Nanobody mutations against a GK1464-like domain

The site on this GK1464-like domain-containing protein from Bacillales poses a mixed chemical problem. A strand offers backbone hydrogen bonds, the neighbouring helical surface presents greasy side chains, and charged groups lie around both. All structures and outcomes here come from model predictions, and none from experiment.

Target: MDFLPREQIINALQEPLQSYISKYGIDDIGIFEEEGQDNQYYMGYTVKKSGKTYHIHSPYTKNDNGGLAPVKNEWTVETDEPQKDDRRGFNDLDQAFREI

Starting nanobody: QVQLVESGGGLVQAGGSLRLSCAVSGRTLKGHAMGWFRQAPGKEREFVATISSSGDSTLYADSVKGRFTISRDTAKNMVFLQMNSLKIEDTALYYCAVLRPRVLYAVNSVSFVEYWGQGTQVTVSS

Folding the sequences together gives this model.
Amino acid sequence: MDFLPREQIINALQEPLQSYISKYGIDDIGIFEEEGQDNQYYMGYTVKKSGKTYHIHSPYTKNDNGGLAPVKNEWTVETDEPQKDDRRGFNDLDQAFREI
Amino acid sequence: QVQLVESGGGLVQAGGSLRLSCAVSGRTLKGHAMGWFRQAPGKEREFVATISSSGDSTLYADSVKGRFTISRDTAKNMVFLQMNSLKIEDTALYYCAVLRPRVLYAVNSVSFVEYWGQGTQVTVSS
């Protein structure tokens, strides 16, 4: 289990942002970050497409030094709209982007 | 009603420093990242720096990395931008911004800004 500095993970997420805009026809994309309970942490993307906003994120665990390690290879898509269903179980990010 | 008021802009020689301040009133911004954006004449508004709601996480545009430092005082609802080693190309109107919750940074990050300040002019001369 390799814990990495948060900034290193952000840099890796940030590198392909422009290519994702053109590849998936999205309007805008940003970095998603949210602290969970019990050292859980979620990182990924916030995506604006066709007037809707989605959060696409993967779970991490945080150690005592603030380092982050992936928990599993899973991407969850959720929306800001009330009553939208969360989607789980995507094994790669390409599948998650295609679902929006 | 949320208001963002920037201060600290002005005229400075290249290589100099300025410190921008942004005071936020109207409500607490728990869960919101805050940032600085800038706009030079004839150009689109661009991202400069963001800081998370806790103040623990920062992100910078490549063009300012190592020269600018964003910070916040959560108790006073303030955010700051320390600008060192200023260059002529840093000349712009600088805006304080509150991002929507759960977003740290966006490529075209203006679409994720909930509240804008009015801007403070920074002019860097040779």

Numbering is sequential along each chain rather than by an antibody scheme. Mutations are always in the binder, and each round builds on the running best, initially the starting nanobody.

Round 1. R102V replaces a CDR3 arginine that lies against target Phe32 and Glu34 and forms salt bridges with Glu34 and Glu78. Versus the running best, the variant is predicted to be the weaker binder. It has no reliable placement on the target, plausibly because a short, neutral valine cannot pair with those acids.

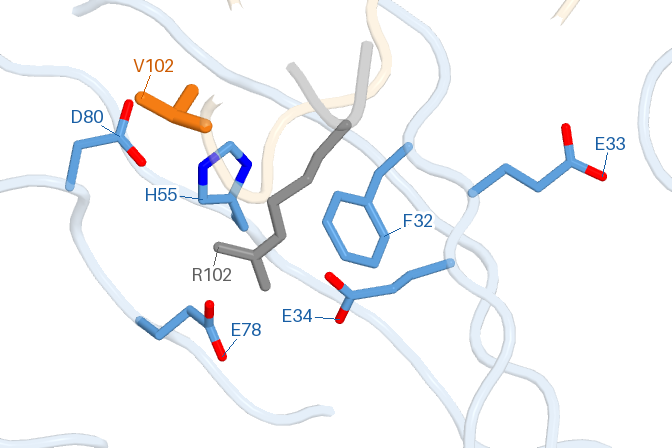
R102V overlaid on the earlier pose near target Phe32, Glu34 and Glu78, with the old side chain gray, the new one orange and target residues blue. Here and below, any dashes link polar atoms that lie close in one sampled model; the text goes by what most predictions agree on, which may be fewer bonds.

Round 2. L59I reshapes a CDR2 leucine resting on target Ile10. The mutated binder is expected to bind about as before. Isoleucine keeps that hydrophobic contact, and small shifts elsewhere bring no net gain, so leucine stays.

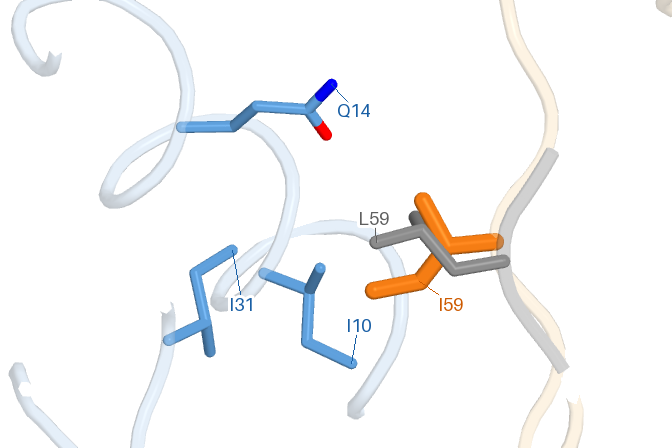
L59I beside target Ile10, Gln14 and Ile31.

Round 3. V103W enlarges a CDR3 valine that sits against target Thr46. The modelled complex holds less tightly than the running best. Its geometry is uncertain, though an indole may simply be too bulky here.

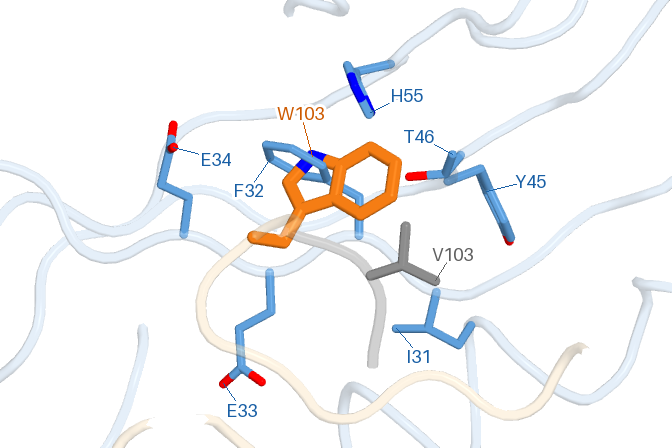
V103W overlaid on the earlier pose near target Phe32, Thr46 and His55.

Round 4. Y105P changes a CDR3 tyrosine that touches target Gln14 and Ile31 and hydrogen-bonds to Ile31, backbone to backbone. The mutation is predicted to weaken the interaction. No dependable pose emerges. Proline lacks both the aromatic ring and a backbone NH, so packing and strand pairing could each suffer.

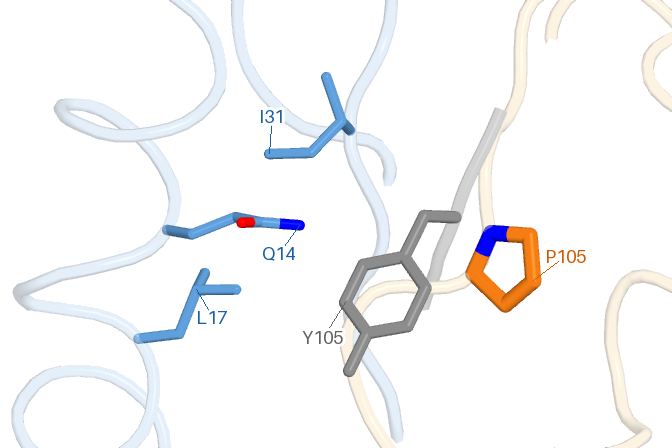
Y105P with target Gln14, Leu17 and Ile31.

Round 5. Y105T and A106Y alter that same tyrosine and the next alanine, which only grazes target Asp28, Ile29 and Gly30. Versus the running best, this variant is predicted to bind more weakly. The model cannot place it with confidence. Lost packing at 105 or crowding at 106 could be responsible.

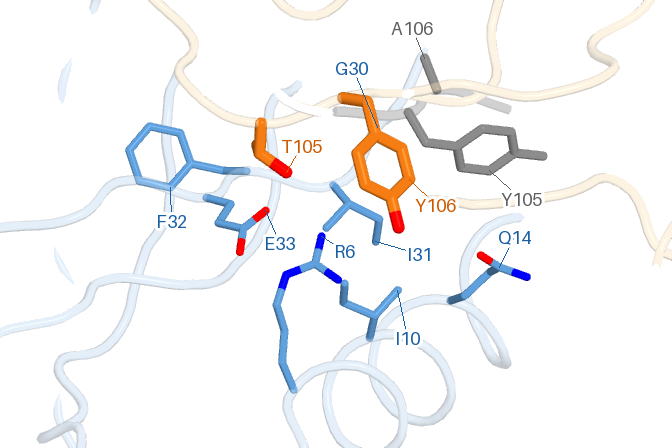
Y105T and A106Y overlaid on the earlier pose near target Gln14, Gly30 and Ile31.

Round 6. A106G removes the methyl group from that alanine beside target Asp28 to Gly30. The binder is now predicted to bind more readily, and becomes the running best. Glycine itself makes little contact, but binder Arg102 gains a backbone hydrogen bond with target Glu33, a hydrogen bond to His55 and a salt bridge with Asp80. Added flexibility may let the loop settle differently.

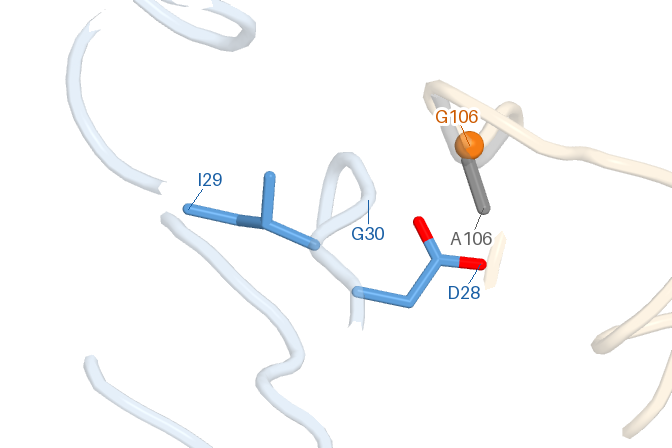
A106G beside target Asp28, Ile29 and Gly30.

Round 7. L59V shortens the CDR2 leucine, which by now only brushes target Ile10 and Gln14. The modelled complex holds far more tightly than the running best, and valine is carried forward. It touches those residues just as lightly, while binder Leu104 gains packing against target Ile10 and Ile31. A smaller side chain, unlike the same-sized isoleucine, may let CDR3 seat better, but the contacts hardly explain so large a gain.

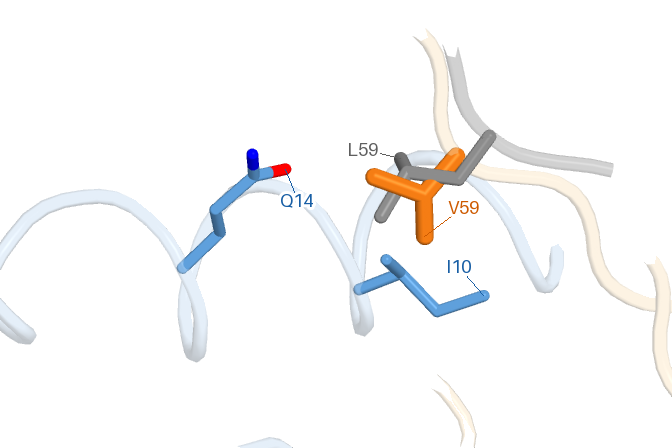
L59V beside target Ile10 and Gln14.

Round 8. V103I and Y105P change the valine on target Thr46 and the strand-pairing tyrosine, now against target Gln14, Leu17 and Ile31. Together they are predicted to weaken the interaction greatly. No trustworthy pose results. Proline was already unfavourable alone, so this says little about isoleucine at 103.

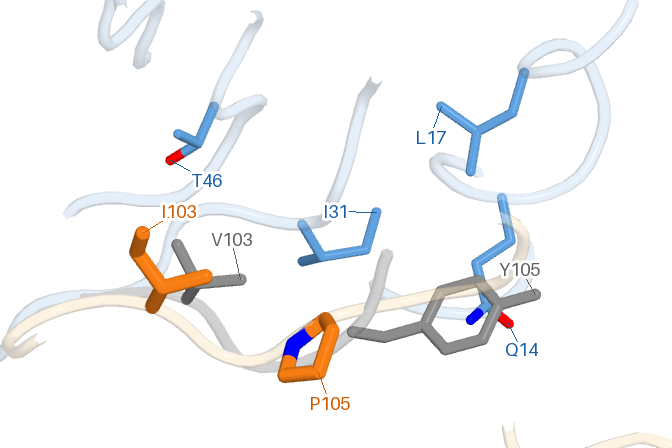
V103I and Y105P with target Gln14, Leu17, Ile31 and Thr46.

Round 9. R102M and S111E replace two CDR3 residues. The arginine pairs with target Glu34, Glu78 and Asp80 and bonds to His55, while the serine hydrogen-bonds to target Asp28 and, through backbone, Lys48. Versus the running best, the variant is the weaker binder in the prediction. Methionine still lies against Phe32 and Glu34 but loses the salt bridges and the His55 bond. Glutamate keeps only the Lys48 link, and binder Phe112 leaves target Thr46. Either mutation could be costly, since both move charge in the negative direction near target acids.

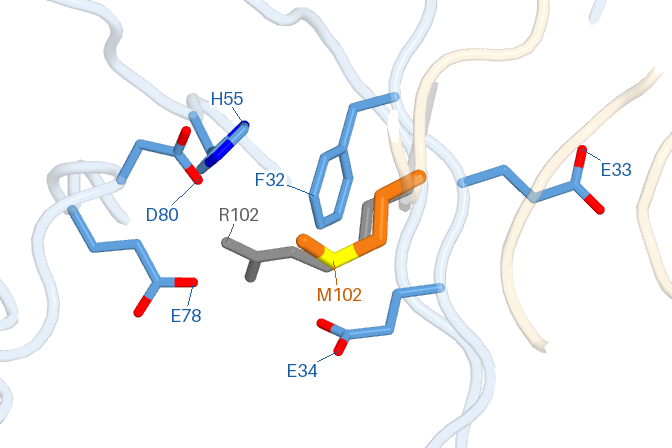
R102M among target Phe32, Glu34, His55, Glu78 and Asp80.

Round 10. S111M changes only the serine bonded to target Asp28 and Lys48. The binder is now expected to bind far less readily. Its position on the target is unresolved. Methionine cannot replace the hydroxyl's hydrogen bond and probably suits this charged patch poorly.

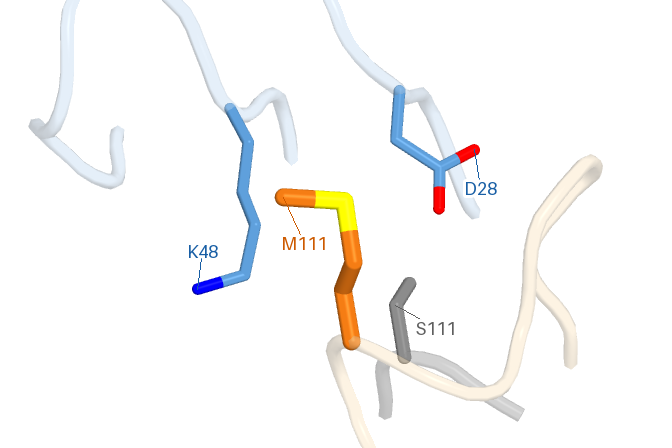
S111M with target Asp28 and Lys48.

Round 11. F112R replaces a CDR3 phenylalanine nestled against target Asp28, Ile29, Thr46 and Lys48. The complex is predicted to hold far less tightly than the running best. No convincing arrangement is found. Arginine gives up the aromatic ring and would bring positive charge near Lys48, and either could be the cause.

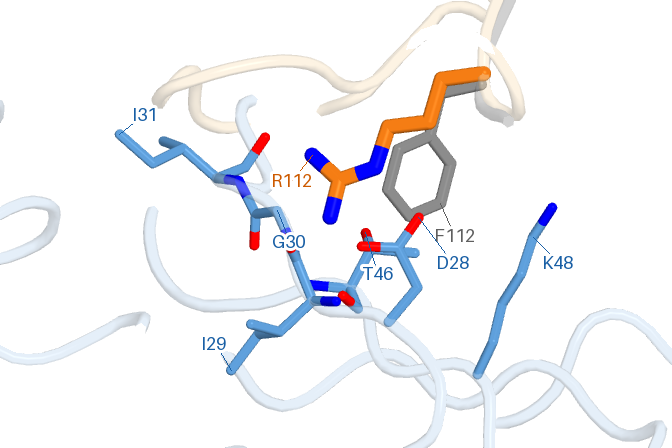
F112R overlaid on the earlier pose near target Asp28, Ile29, Thr46 and Lys48.

Round 12. D56Q neutralizes a CDR2 aspartate that forms a salt bridge with target Arg6. The mutation leaves the predicted interaction about the same. Glutamine hydrogen-bonds to Arg6 and lies along it, apparently making up for the lost ion pair. Aspartate stays.

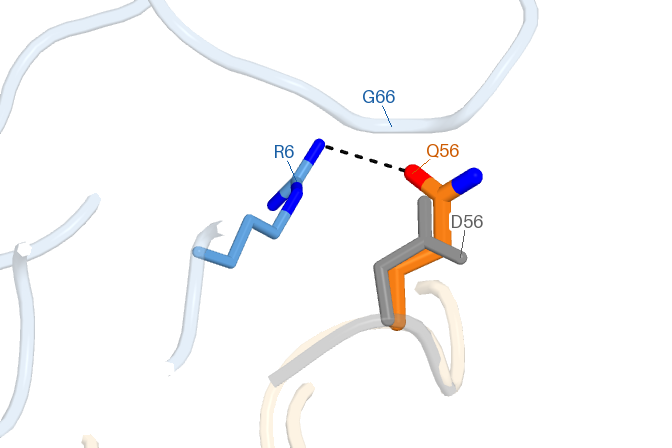
D56Q near target Arg6 and Gly66.

Round 13. L104F enlarges a CDR3 leucine that touches target Ile10 and Ile31 and pairs with the Ile31 backbone. Versus the running best, the variant is predicted to be a much weaker binder. Phenylalanine keeps all of this and also reaches target Glu33, so the contacts do not explain the drop. A rigid ring may fit poorly here.

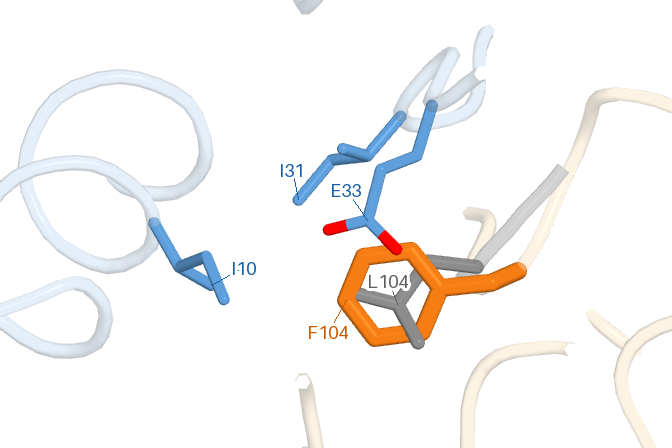
L104F with target Ile10, Ile31 and Glu33.

Round 14. S57L replaces a CDR2 serine that rests on target Arg6 and hydrogen-bonds to both Arg6 and Glu33. The binder is now predicted to bind much less readily. Leucine touches Arg6 and Ile10 but loses the hydrogen bonds, likely leaving charged groups partly covered without a partner.

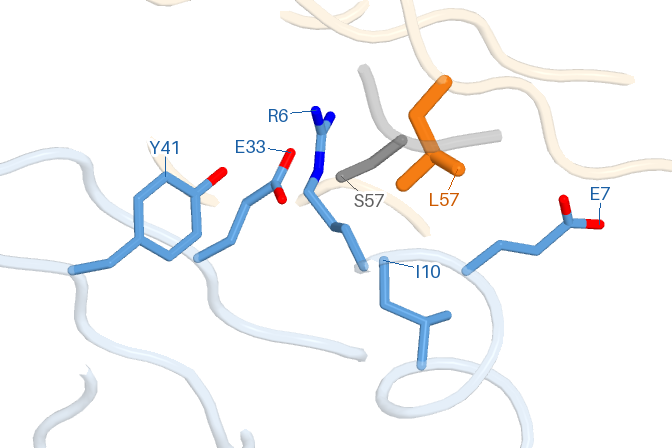
S57L near target Arg6, Ile10 and Glu33.

Round 15. V103M and Y105I again change the valine on target Thr46 and the tyrosine on target Gln14, Leu17 and Ile31. The modelled complex holds much less tightly than the running best. Methionine adds contact with Gly30. Isoleucine keeps Ile31 and its backbone bond but no longer reaches the helical Gln14 and Leu17, and binder Arg102 loses its bond to target His55. The lost helix contact is a plausible cause, though neither mutation is tested alone.

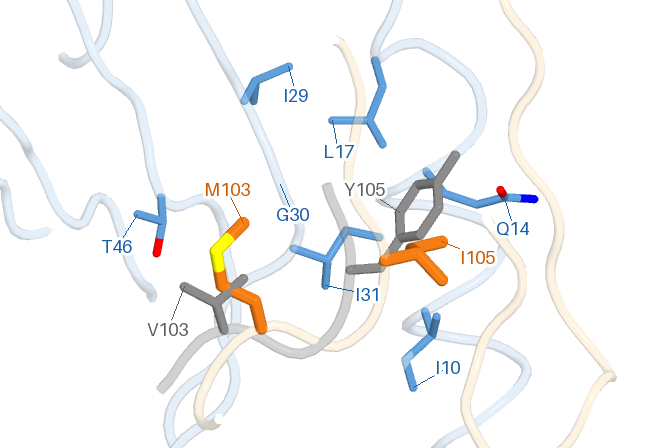
V103M and Y105I with target Gln14, Leu17, Gly30, Ile31 and Thr46.

Round 16. G106A restores alanine where glycine skims target Ile29 and Gly30, and F112W enlarges the ring against target Asp28, Ile29, Thr46 and Lys48. The pair is predicted to strengthen the interaction, and both are carried forward. Alanine makes little contact, while tryptophan hydrogen-bonds to Asp28 and lies against Thr46, Lys48 and Thr53. Binder Ser111 switches its side-chain bond from Asp28 to Lys48, and binder Arg102 loses its bond to target His55. An indole offers both a broad face and an NH donor, which may suit this patch, but the gain belongs to the pair.

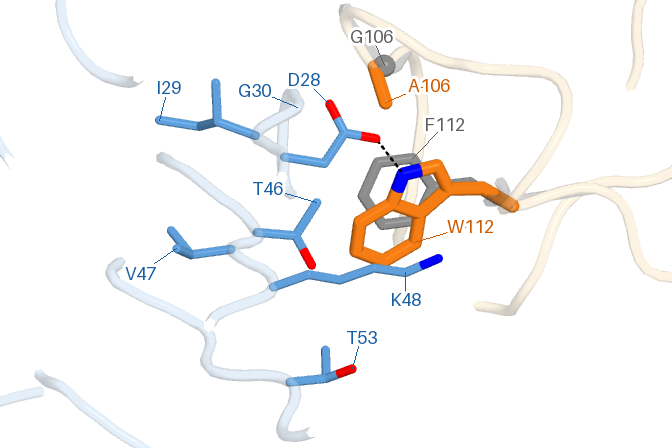
G106A and F112W with target Asp28, Gly30, Thr46, Lys48 and Thr53.

Round 17. S111H replaces the serine, now bonded to target Lys48 through both side chain and backbone. Versus the running best, the variant is predicted to be about as good a binder, so serine stays. Only the backbone bond remains. Histidine may be tolerated because it is polar without being acidic, or because binder Trp112 now satisfies target Asp28.

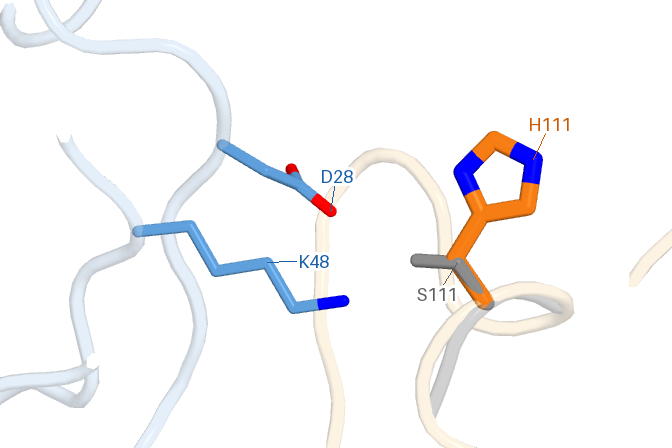
S111H with target Asp28 and Lys48.

Round 18. D56Y replaces the aspartate paired with target Arg6. The binder is expected to bind much as before, and the mutation is not kept. Tyrosine lies against target Arg6, Asn65 and Gly66 and hydrogen-bonds to the Asp64 backbone, which seems to offset the lost salt bridge.

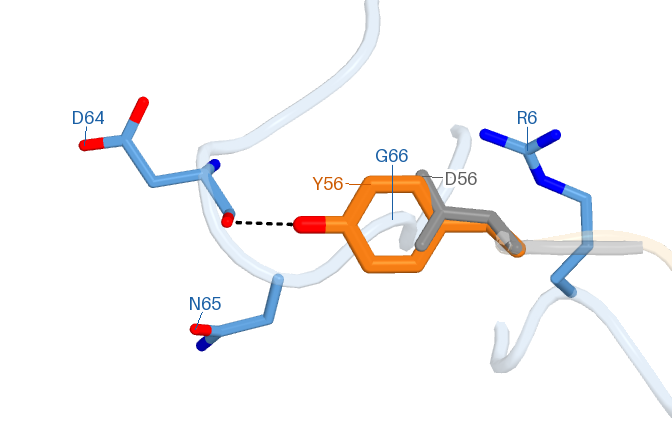
D56Y with target Arg6, Asp64, Asn65 and Gly66.

The overall best is the round 16 design. With position 106 back to alanine, it differs from the start only by L59V and F112W. It is predicted to bind far better than the starting nanobody, and its interface is modelled with confidence.

Final nanobody: QVQLVESGGGLVQAGGSLRLSCAVSGRTLKGHAMGWFRQAPGKEREFVATISSSGDSTVYADSVKGRFTISRDTAKNMVFLQMNSLKIEDTALYYCAVLRPRVLYAVNSVSWVEYWGQGTQVTVSS

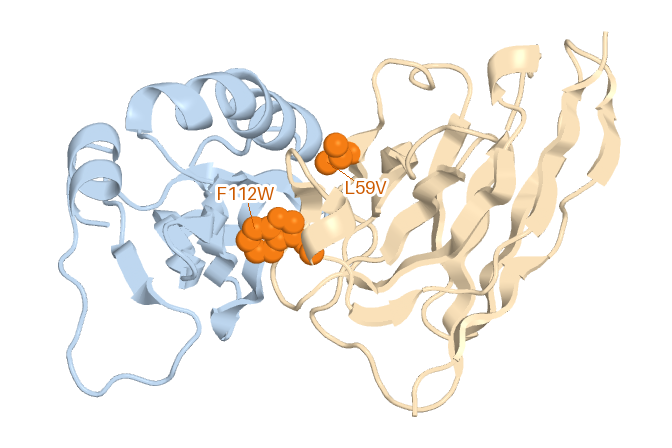
The final complex, with the target pale blue, the binder pale orange and side chains that differ from the start as orange spheres.

Against this target, the predictions favor a CDR3 that pairs its backbone with the strand at target Ile29, Ile31 and Glu33. Along that loop, they favor arginine at binder 102 facing target Glu78 and Asp80, valine at 103 on Thr46, leucine at 104 on Ile31, and tyrosine at 105 reaching Gln14 and Leu17. Position 106 does well with glycine or alanine, 111 with serine or histidine, and 112 with an aromatic ring against Thr46 and Lys48, tryptophan in the best design.

In CDR2, they favor serine at 57 bonding to target Arg6 and Glu33, and the smaller valine at 59, while 56 accepts aspartate, glutamine or tyrosine. They disfavor proline at 105, large rings at 103 or 104, loss of the positive charge at 102, arginine at 112, and greasy replacements for the serines at 57 and 111.